# Fitting a nanobody to a Microbotryum HIT domain protein

The target is a HIT domain-containing protein from the fungus Microbotryum, and the binder is a 119-residue nanobody.

Target sequence: MASSQNATSSYPKPSPSKPSPSSGHRTSSASSVSGDAGKSSEPDRIEMEEGCTFCEIRDRVQRAARVYEDEHVMAFLDILPIREGHLLVVPKAHYARVSQLPSLLSSHLGSVLPLLSRSLAKALKNPDFNIVSNTGYAQIVHHVHFHIVPAPNLNLNSSSSTNTSTNANRTGWASLVGREELDESEGEALARKIRECVHEELAKEKEGRGKGKGKGISKL

Starting nanobody: QVQLQESGGGLVQSGGSLRLSCAASRNDVIIYSWGWYRQAPGNQRELVASIGRGGVTIYVDSVKGRFTISRDIAENTVYLQMNSLNPEDTAVYYCKGFGLEKGEPYEYWGKGTQVTVSS

Here is the predicted structure of the unmutated complex.
């Protein structure tokens, strides 16, 4: 389905009241990723790119309905979702194009996508989705992000009226036009529901992997 | 409140090894991602190594090949094996964890442990 694969981030442009840069302070220890020695060259659009909405979300300058965070990756709801539960999965380090991601960061991102996919599917009772990342083409925010977009209508339980999903299919390709802004209160409630599912999935991982089940873990 | 506590720091001669440990005070919080940071006097705190929930490890260049981060998921514990230490590794080392407590995300920091490498 071409339209559902053309997902575009819809976060607004940064507010004019940007935070003061850390007033000459070295950036805080953890958040100084862009100041890290050994960071990629200037063409990688490092943290200095002013106006990046996702860097502002990372830095708590802009709010988001967050569902996951670790040292290198964050995830939150799109504020103009294609469908309920539309997630963005974003590396904290600023790279404009997926082809520029360092290999280990890419591996880490890859490990997070299945966790969030299972959690989202459980929270929405909808097992089907697309994962899409736009690079250059149809990319509005020039900071790498992966969309996880739930499939239309499959599990809305309203349904015996078979063609509801068929009718909704025509809206999937409408791109940003015709999307409604996520209500802040409803967005936070949904994010909490997703986080509960993330917690459940992490608990399963701890139980299944925490004891070194006799295979790869015990070799170390 | 969950607290992280480092141990294993101390004084060691150049070329020596130390193993740091960091454990959470409670096992009912899931800590799924860890980092080790260090701060030398007069410097900013810097990331040294991280390990994600899938086991992917990331190191800064200055410690690659010498330091190894690992974890014990069941015990809410992270380790940093530090080999071939040199005086430039002297710092207070902090562990950091990301976790969920009652469905809410939290960032946890340890109080730090001193590592001193004599020449």
């Amino acid at each position: 389905m071409a339209s559902s694969q053309n997902a575009t981030s819809s976060y607004p442009k940064p507010s004019p009241s940007k935070p003061s840069p850390s007033s000459g302070h070295r950036t805080s220890s953890a958040s100084s990723v862009s100041g890290d020695a050994g960071k990629s060259s200037e063409p990688d659009r490092i943290e200095m790119e002013e106006g990046c909405t996702f860097c502002e979300i990372r830095d708590r300058v802009q709010r988001a309905a967050r569902v996951y965070e670790d040292e290198h990756v964050m995830a939150f709801l799109d504020i103009l979702p294609i469908r309920e539960g539309h997630l963005l999965v974003v590396p904290k380090a600023h790279y404009a194009r997926v082809s520029q991601l360092p290999s280990l960061l890419s591996s880490h991102l890859g490990s997070v996508l299945p966790l969030l996919s299972r959690s989202l599917a459980k929270a929405l009772k909808n097992p089907d989705f697309n994962i899409v990342s736009n690079t250059g083409y149809a990319q509005i925010v020039h900071h790498v992000h992966f969309h996880i977009v739930p499939a239309p209508n499959l599990n809305l339980n309203s349904s015996s009226s078979t063609n509801t999903s068929t009718n909704a299919n025509r809206t999937g390709w409408a791109s940003l036009v015709g999307r409604e802004e996520l209500d802040e209160s409803e967005g936070e409630a949904l994010a909490r529901k997703i986080r509960e599912c993330v917690h459940e999935e992490l608990a399963k991982e701890k139980e299944g992997r925490g004891k070194g089940k006799g295979k790869g873990i015990s070799k170390l | 409140q969950v607290q992280l506590q480092e141990s294993g720091g101390g004084l060691v001669q150049s070329g020596g090894s130390l193993r740091l440990s960091c454990a959470a005070s409670r096992n009912d919080v899931i800590i799924y991602s860890w980092g080790w940071y260090r701060q030398a006097p007069g410097n900013q705190r810097e990331l040294v190594a991280s390990i994600g929930r899938g086991g992917v490890t990331i190191y800064v260049d200055s410690v690659k090949g010498r330091f190894t981060i690992s974890r014990d998921i069941a015990e809410n514990t992270v380790y940093l094996q530090m080999n071939s230490l040199n005086p430039e590794d002297t710092a207070v080392y902090y562990c950091k964890g990301f976790g969920l407590e009652k469905g809410e995300p939290y960032e946890y920091w340890g109080k730090g442990t001193q590592v001193t490498v004599s020449s």

The site on the target comprises a strand and loop at V67–H72, flanked by helical stretches at L104–L115 and R192–G210. Numbering is sequential along each chain, with no antibody scheme applied.

All structures and effects on binding described here are computed, and none is measured at the bench. Each mutant is compared with the parent sequence, meaning the best design so far. Mutations are always in the nanobody.

## 1. S50P+G52N+G54Y+E104V

In CDR2, S50 rests on target E71 and hydrogen-bonds to H72, while G52 and G54 graze target H108 and S111. In CDR3, E104 forms salt bridges with target R192 and R195. Changing all four: good idea or bad idea?

Prediction: Bad idea; modelled binding drops sharply. No reliable pose emerges, and the four mutations' effects cannot be separated.

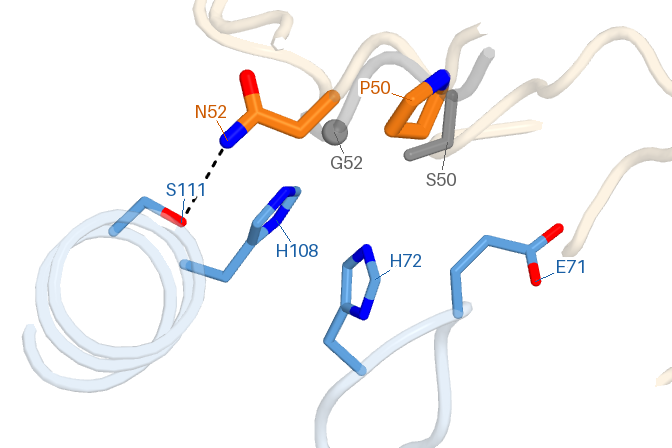
S50P and G52N near target E71, H72, H108 and S111, with old side chains gray, new ones orange and target residues blue. These views use one predicted model apiece and draw its polar contacts as dashes; the text counts only contacts that most of the models share.

## 2. F98Y

F98 in CDR3 lies against target E69, D70 and E71. What does tyrosine here do to affinity?

Prediction: It leaves computed affinity about the same. The ring keeps its contacts and its hydroxyl bonds to target K92 in a shifted pose, but the parent sequence stays.

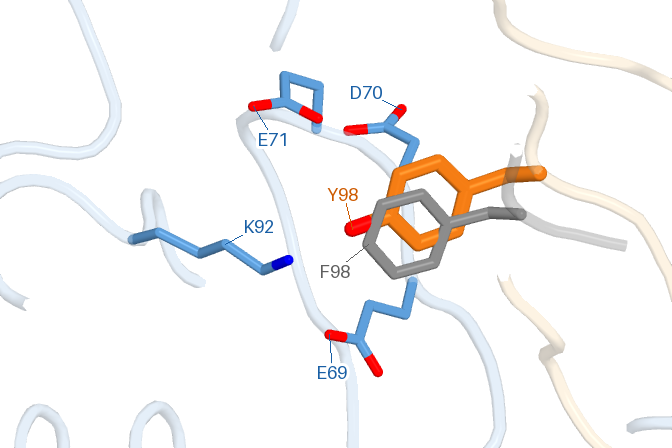
F98Y beside target E69, D70, E71 and K92.

## 3. L100I

L100 in CDR3 sits on target V198 and H199. Does its isomer, isoleucine, compromise binding?

Prediction: No, it roughly matches the parent sequence, which is retained. Both contacts survive, though the pose moves and binder G103 loses its backbone hydrogen bond to target R195.

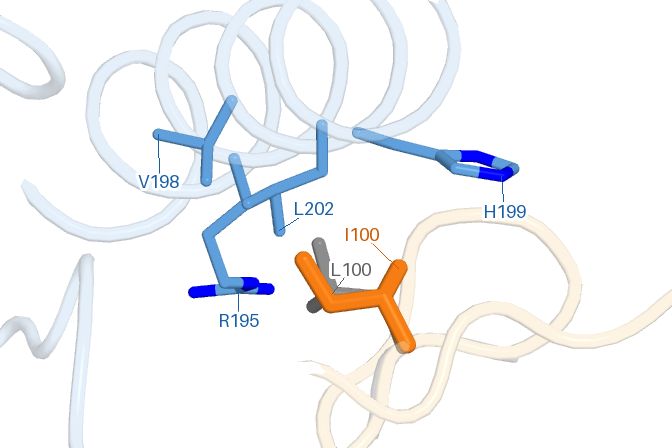
L100I among target R195, V198, H199 and L202.

## 4. S33R

S33 in CDR1 just brushes target D70 and E71. Does arginine sacrifice binding strength?

Prediction: Yes, much of the expected strength is lost, and the nanobody cannot be placed with confidence. Acidic neighbours should welcome a positive charge, so the likely problem is room.

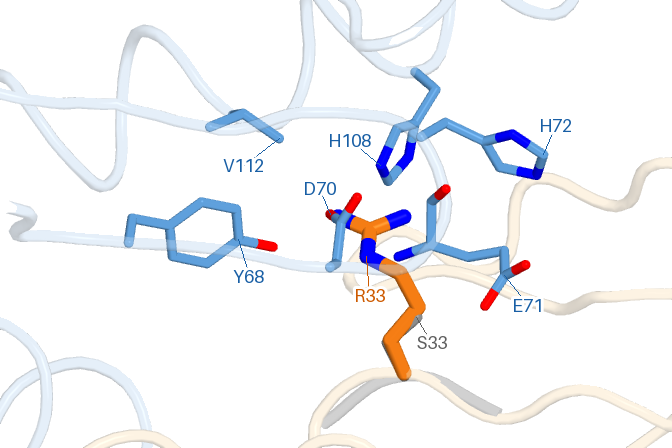
S33R laid onto the earlier pose, near target Y68, D70, E71 and H72.

## 5. F98V

The ring of binder F98 covers target E69 through E71. Trading it for valine: good idea or bad?

Prediction: Bad; computed binding falls steeply, with no dependable pose. Valine is probably too short to span the stretch that an aromatic ring covers.

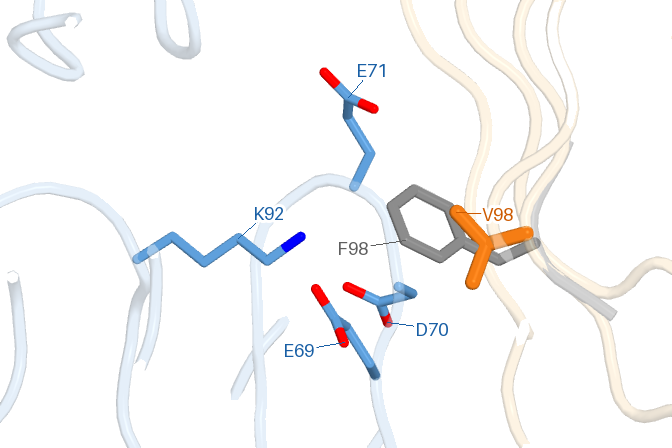
F98V with target E69, D70, E71 and K92.

## 6. L100R

Binder L100 offers a hydrocarbon side chain to target V198 and H199. What does arginine do to affinity?

Prediction: It greatly reduces modelled affinity, leaving no convincing complex. A patch that accepts leucine or isoleucine seems ill suited to a long, charged residue.

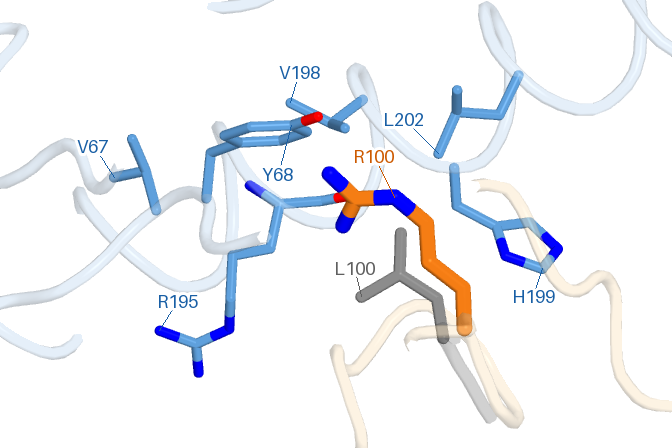
L100R laid onto the earlier pose, near target Y68, V198, H199 and L202.

## 7. I30S

I30 in CDR1 nestles against target H199, L202 and A203. Does serine compromise binding?

Prediction: Yes, binding is expected to weaken. Serine only skims target K206, suggesting that the lost hydrophobic contact with this helix matters.

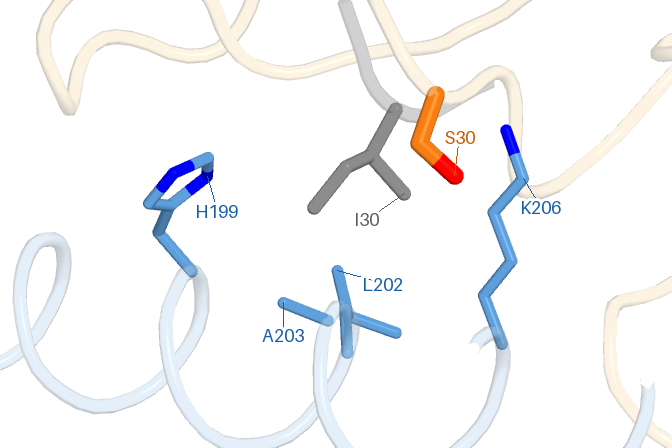
I30S beside target H199, L202, A203 and K206.

## 8. T57A

T57 in CDR2 hardly reaches target L104. Does trimming it to alanine sacrifice strength?

Prediction: No, computed strength improves, and this mutant becomes the parent sequence. Alanine is equally peripheral, so the contacts do not explain the gain.

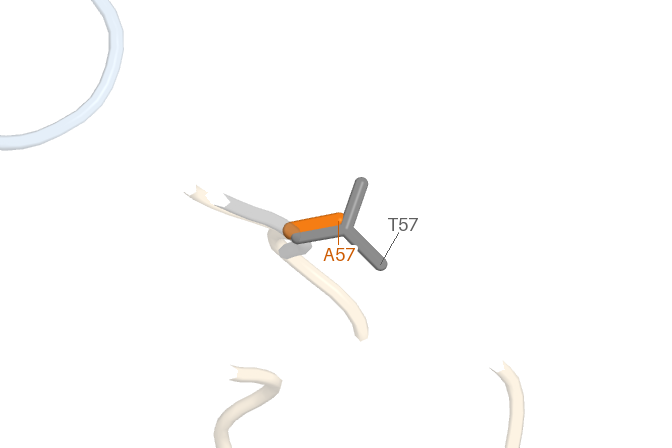
T57A, with no target residue near enough to draw.

## 9. V56W

V56 in CDR2 leans on target L104, S107 and H108. Tryptophan here: good idea or bad?

Prediction: Bad; modelled binding drops a long way. Of those three partners only S107 remains, the pose changes, and binder L47 loses contact with target E71. The bulky ring probably cannot fit without displacing the nanobody.

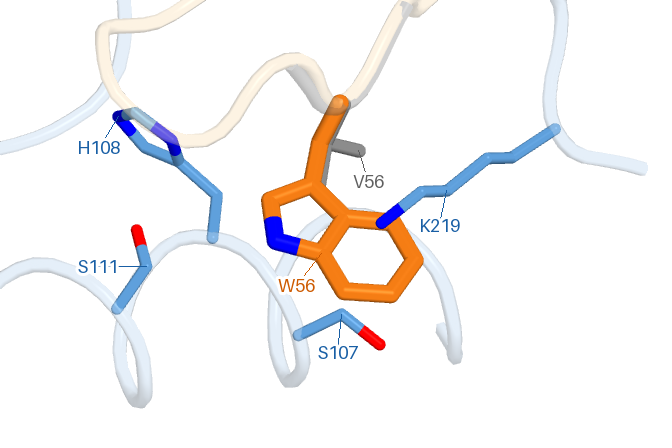
V56W near target S107, H108 and S111, with the old binder laid onto the new pose.

## 10. S33T

Binder S33 makes only glancing contact with target D70 and E71. What does threonine's extra methyl do to affinity?

Prediction: It reduces expected affinity. Threonine presses on target D70, the pose shifts, and binder V56 leaves target S107 and H108. As with arginine, space appears tight.

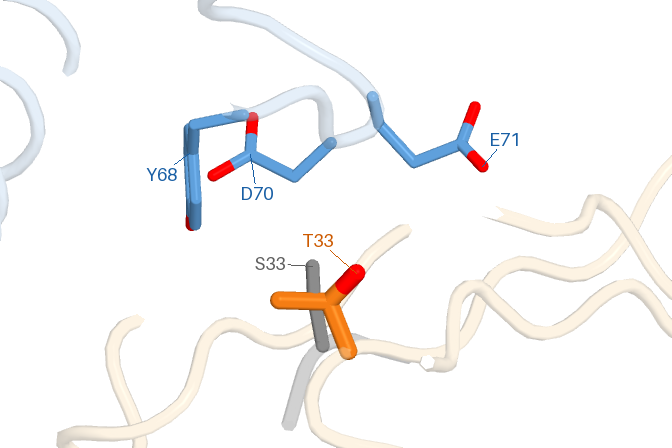
S33T next to target Y68, D70 and E71.

## 11. Y32D

Y32 in CDR1 lies against target Y68 and L202 and hydrogen-bonds to the backbone of E69. Does aspartate compromise binding?

Prediction: Yes, computed binding suffers severely. Aspartate bonds to target Y68 and still touches L202, while binder R53 gains contact with target S111 and V112. Those contacts likely cannot offset losing the ring and its backbone bond while placing negative charge near target D70 and E205.

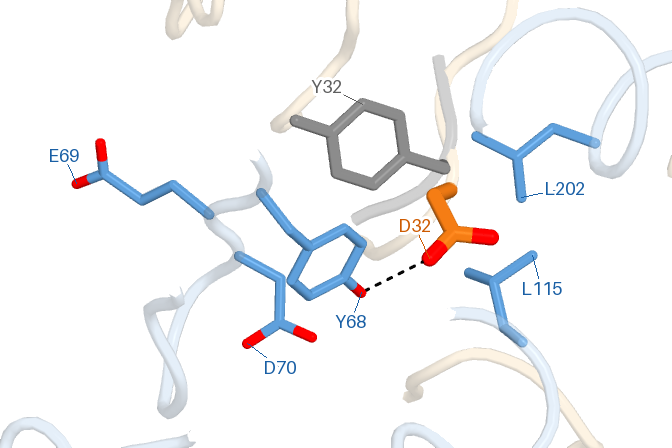
Y32D among target Y68, E69, D70 and L202.

## 12. F98Y

With T57A in place, binder F98 still rests on target E69, D70 and E71. Does tyrosine sacrifice strength in this setting?

Prediction: No, modelled strength is preserved. The hydrogen bond to target K92 returns without clear benefit, and the mutation is not kept.

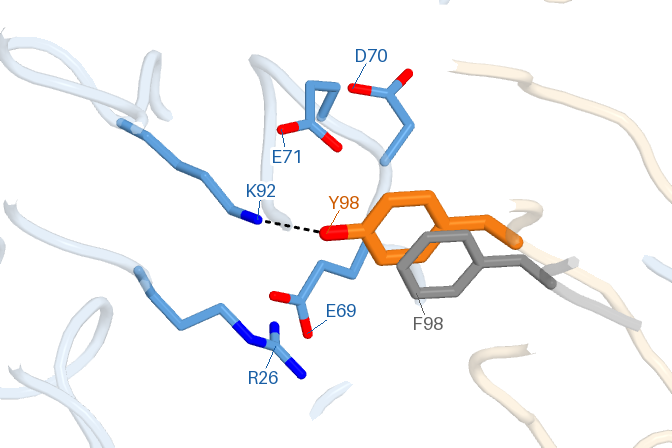
F98Y near target E69, D70, E71 and K92.

## 13. G103E

In the parent sequence, G103 in CDR3 lightly touches target R195, E196 and H199. Adding a glutamate side chain: good idea or bad?

Prediction: Neither, really; computed binding holds steady, and glycine stays. In a shifted pose, E103 makes a backbone hydrogen bond to target R195 but lies against the like-charged E196, so the effects may cancel.

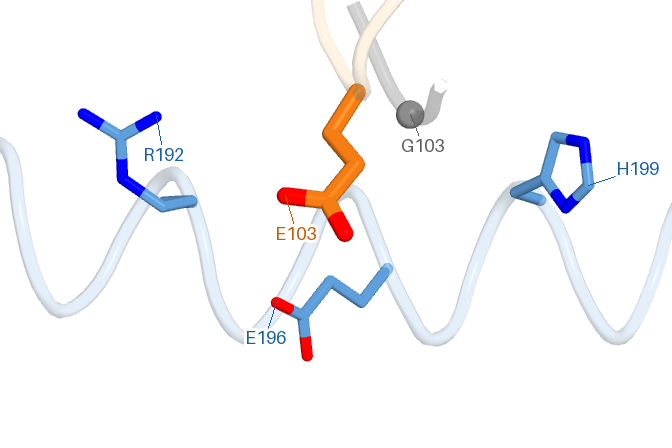
G103E beside target R192, E196 and H199.

## 14. S50L

Binder S50 touches target E71 and hydrogen-bonds to H72. What does leucine do to affinity?

Prediction: It cuts expected affinity sharply, and no trustworthy pose remains. This spot probably needs a small hydrogen-bonding residue, which would also fit the result for the mutant containing S50P.

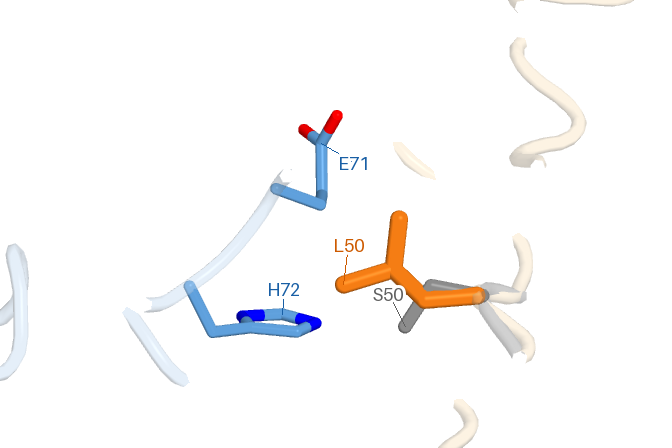
S50L laid onto the earlier pose, beside target E71 and H72.

## 15. R53F

R53 in CDR2 bonds to the backbone of target S111, touches L115 and forms a salt bridge with E205, but sits near the target's positive R118. Does phenylalanine compromise binding?

Prediction: No, it is a modelled improvement, and R53F joins the parent sequence. The ring settles on target L115 and L202. Covering these leucines and removing the repulsion plausibly outweighs the lost polar bonds.

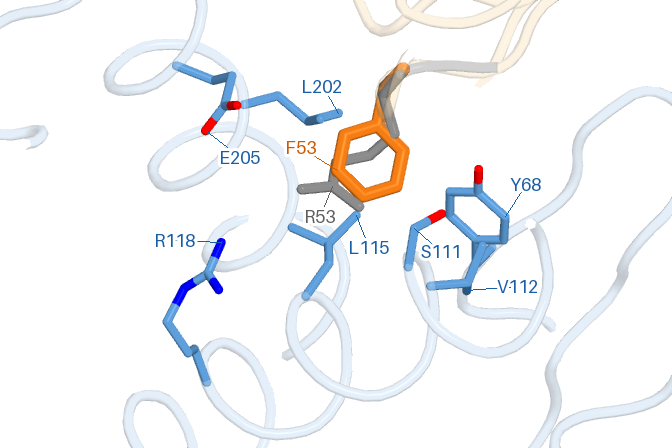
R53F among target S111, L115, R118, L202 and E205.

## 16. F98Y

Alongside R53F and T57A, binder F98 keeps its place on target E69 through E71. Does tyrosine sacrifice strength now?

Prediction: No, computed strength is about the same, and the parent sequence stands. The bond to target K92 forms again, while binder R71 comes near the like-charged target R209.

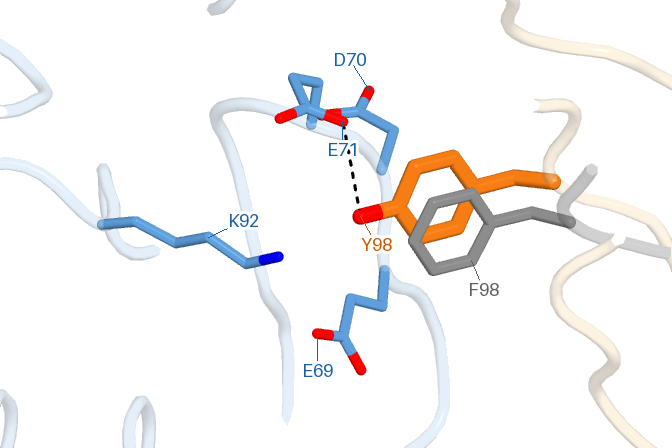
F98Y against target E69, D70, E71 and K92.

## 17. G54S+F98Y+L100I+P105I

Binder G54 grazes target S111. In CDR3, F98 covers target E69 through E71, L100 meets target V198 and H199, and P105 rests on target R195. Changing them together: good idea or bad?

Prediction: Good; expected affinity rises, and all four are carried forward. S54 and Y98 hydrogen-bond to target S111 and K92 respectively, I100 keeps its partners, and I105 reaches target Y68 and E69 as well as R195.

The pose shifts too. Binder K102 gains a backbone bond to target R192, and binder E107 a salt bridge with target R60. Meanwhile binder V56 leaves target L104 and S107, and binder R71 nears target R209. Since F98Y and L100I were each neutral alone, G54S or P105I may contribute, but no mutant isolates them.

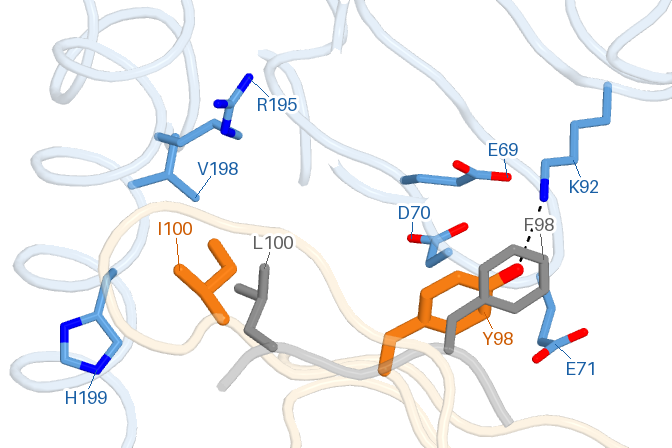
F98Y and L100I with target E69, D70, E71, K92, V198 and H199.

## 18. E104L

Binder E104 pairs its charge with target R192 and R195. What does leucine do to affinity?

Prediction: It leaves modelled affinity essentially alone, and glutamate is retained. Leucine scarcely touches either arginine, so these salt bridges appear dispensable, perhaps because water competes for the charges.

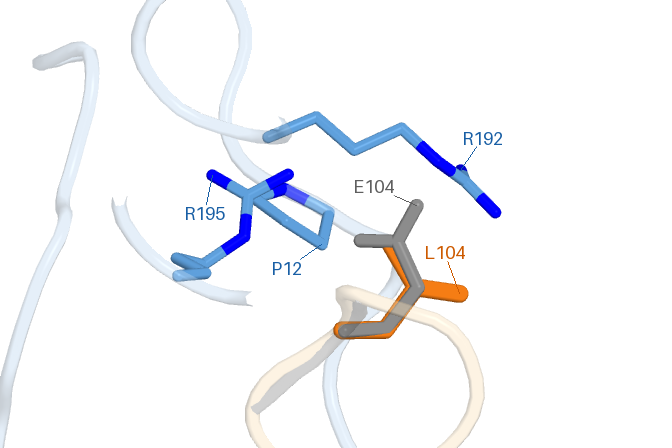
E104L near target R192 and R195, with the old binder laid onto the new pose.

## What this target wants

The best design is mutant 17, which carries R53F+G54S+T57A+F98Y+L100I+P105I. It is predicted to bind far better than the starting nanobody, with a confidently modelled interface.

Final sequence: QVQLQESGGGLVQSGGSLRLSCAASRNDVIIYSWGWYRQAPGNQRELVASIGFSGVAIYVDSVKGRFTISRDIAENTVYLQMNSLNPEDTAVYYCKGYGIEKGEIYEYWGKGTQVTVSS

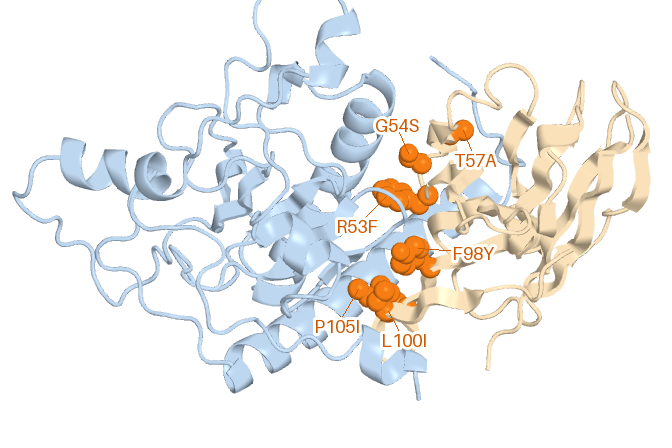
The final complex, with the target pale blue, the binder pale orange and side chains that differ from the start as orange spheres.

Around the target's Y68–H72 stretch, the predictions favor aromatic rings and small polar residues in the binder: tyrosine at 32, phenylalanine or tyrosine at 98, and serine at 33 and 50.

Against the target's helices they favor hydrophobic side chains: isoleucine at binder position 30, phenylalanine at 53, and leucine or isoleucine at 100. Alanine at 57 helps for no evident reason, while S54 and I105 have support only as part of a combination.

They disfavor added bulk at 33, 50 and 56, a small residue at 30 or 98, aspartate at 32 and arginine at 100. An extra hydrogen bond at 98 or lost salt bridges at 104 change little, so close fit and hydrophobic cover look like the better guides to predicted binding.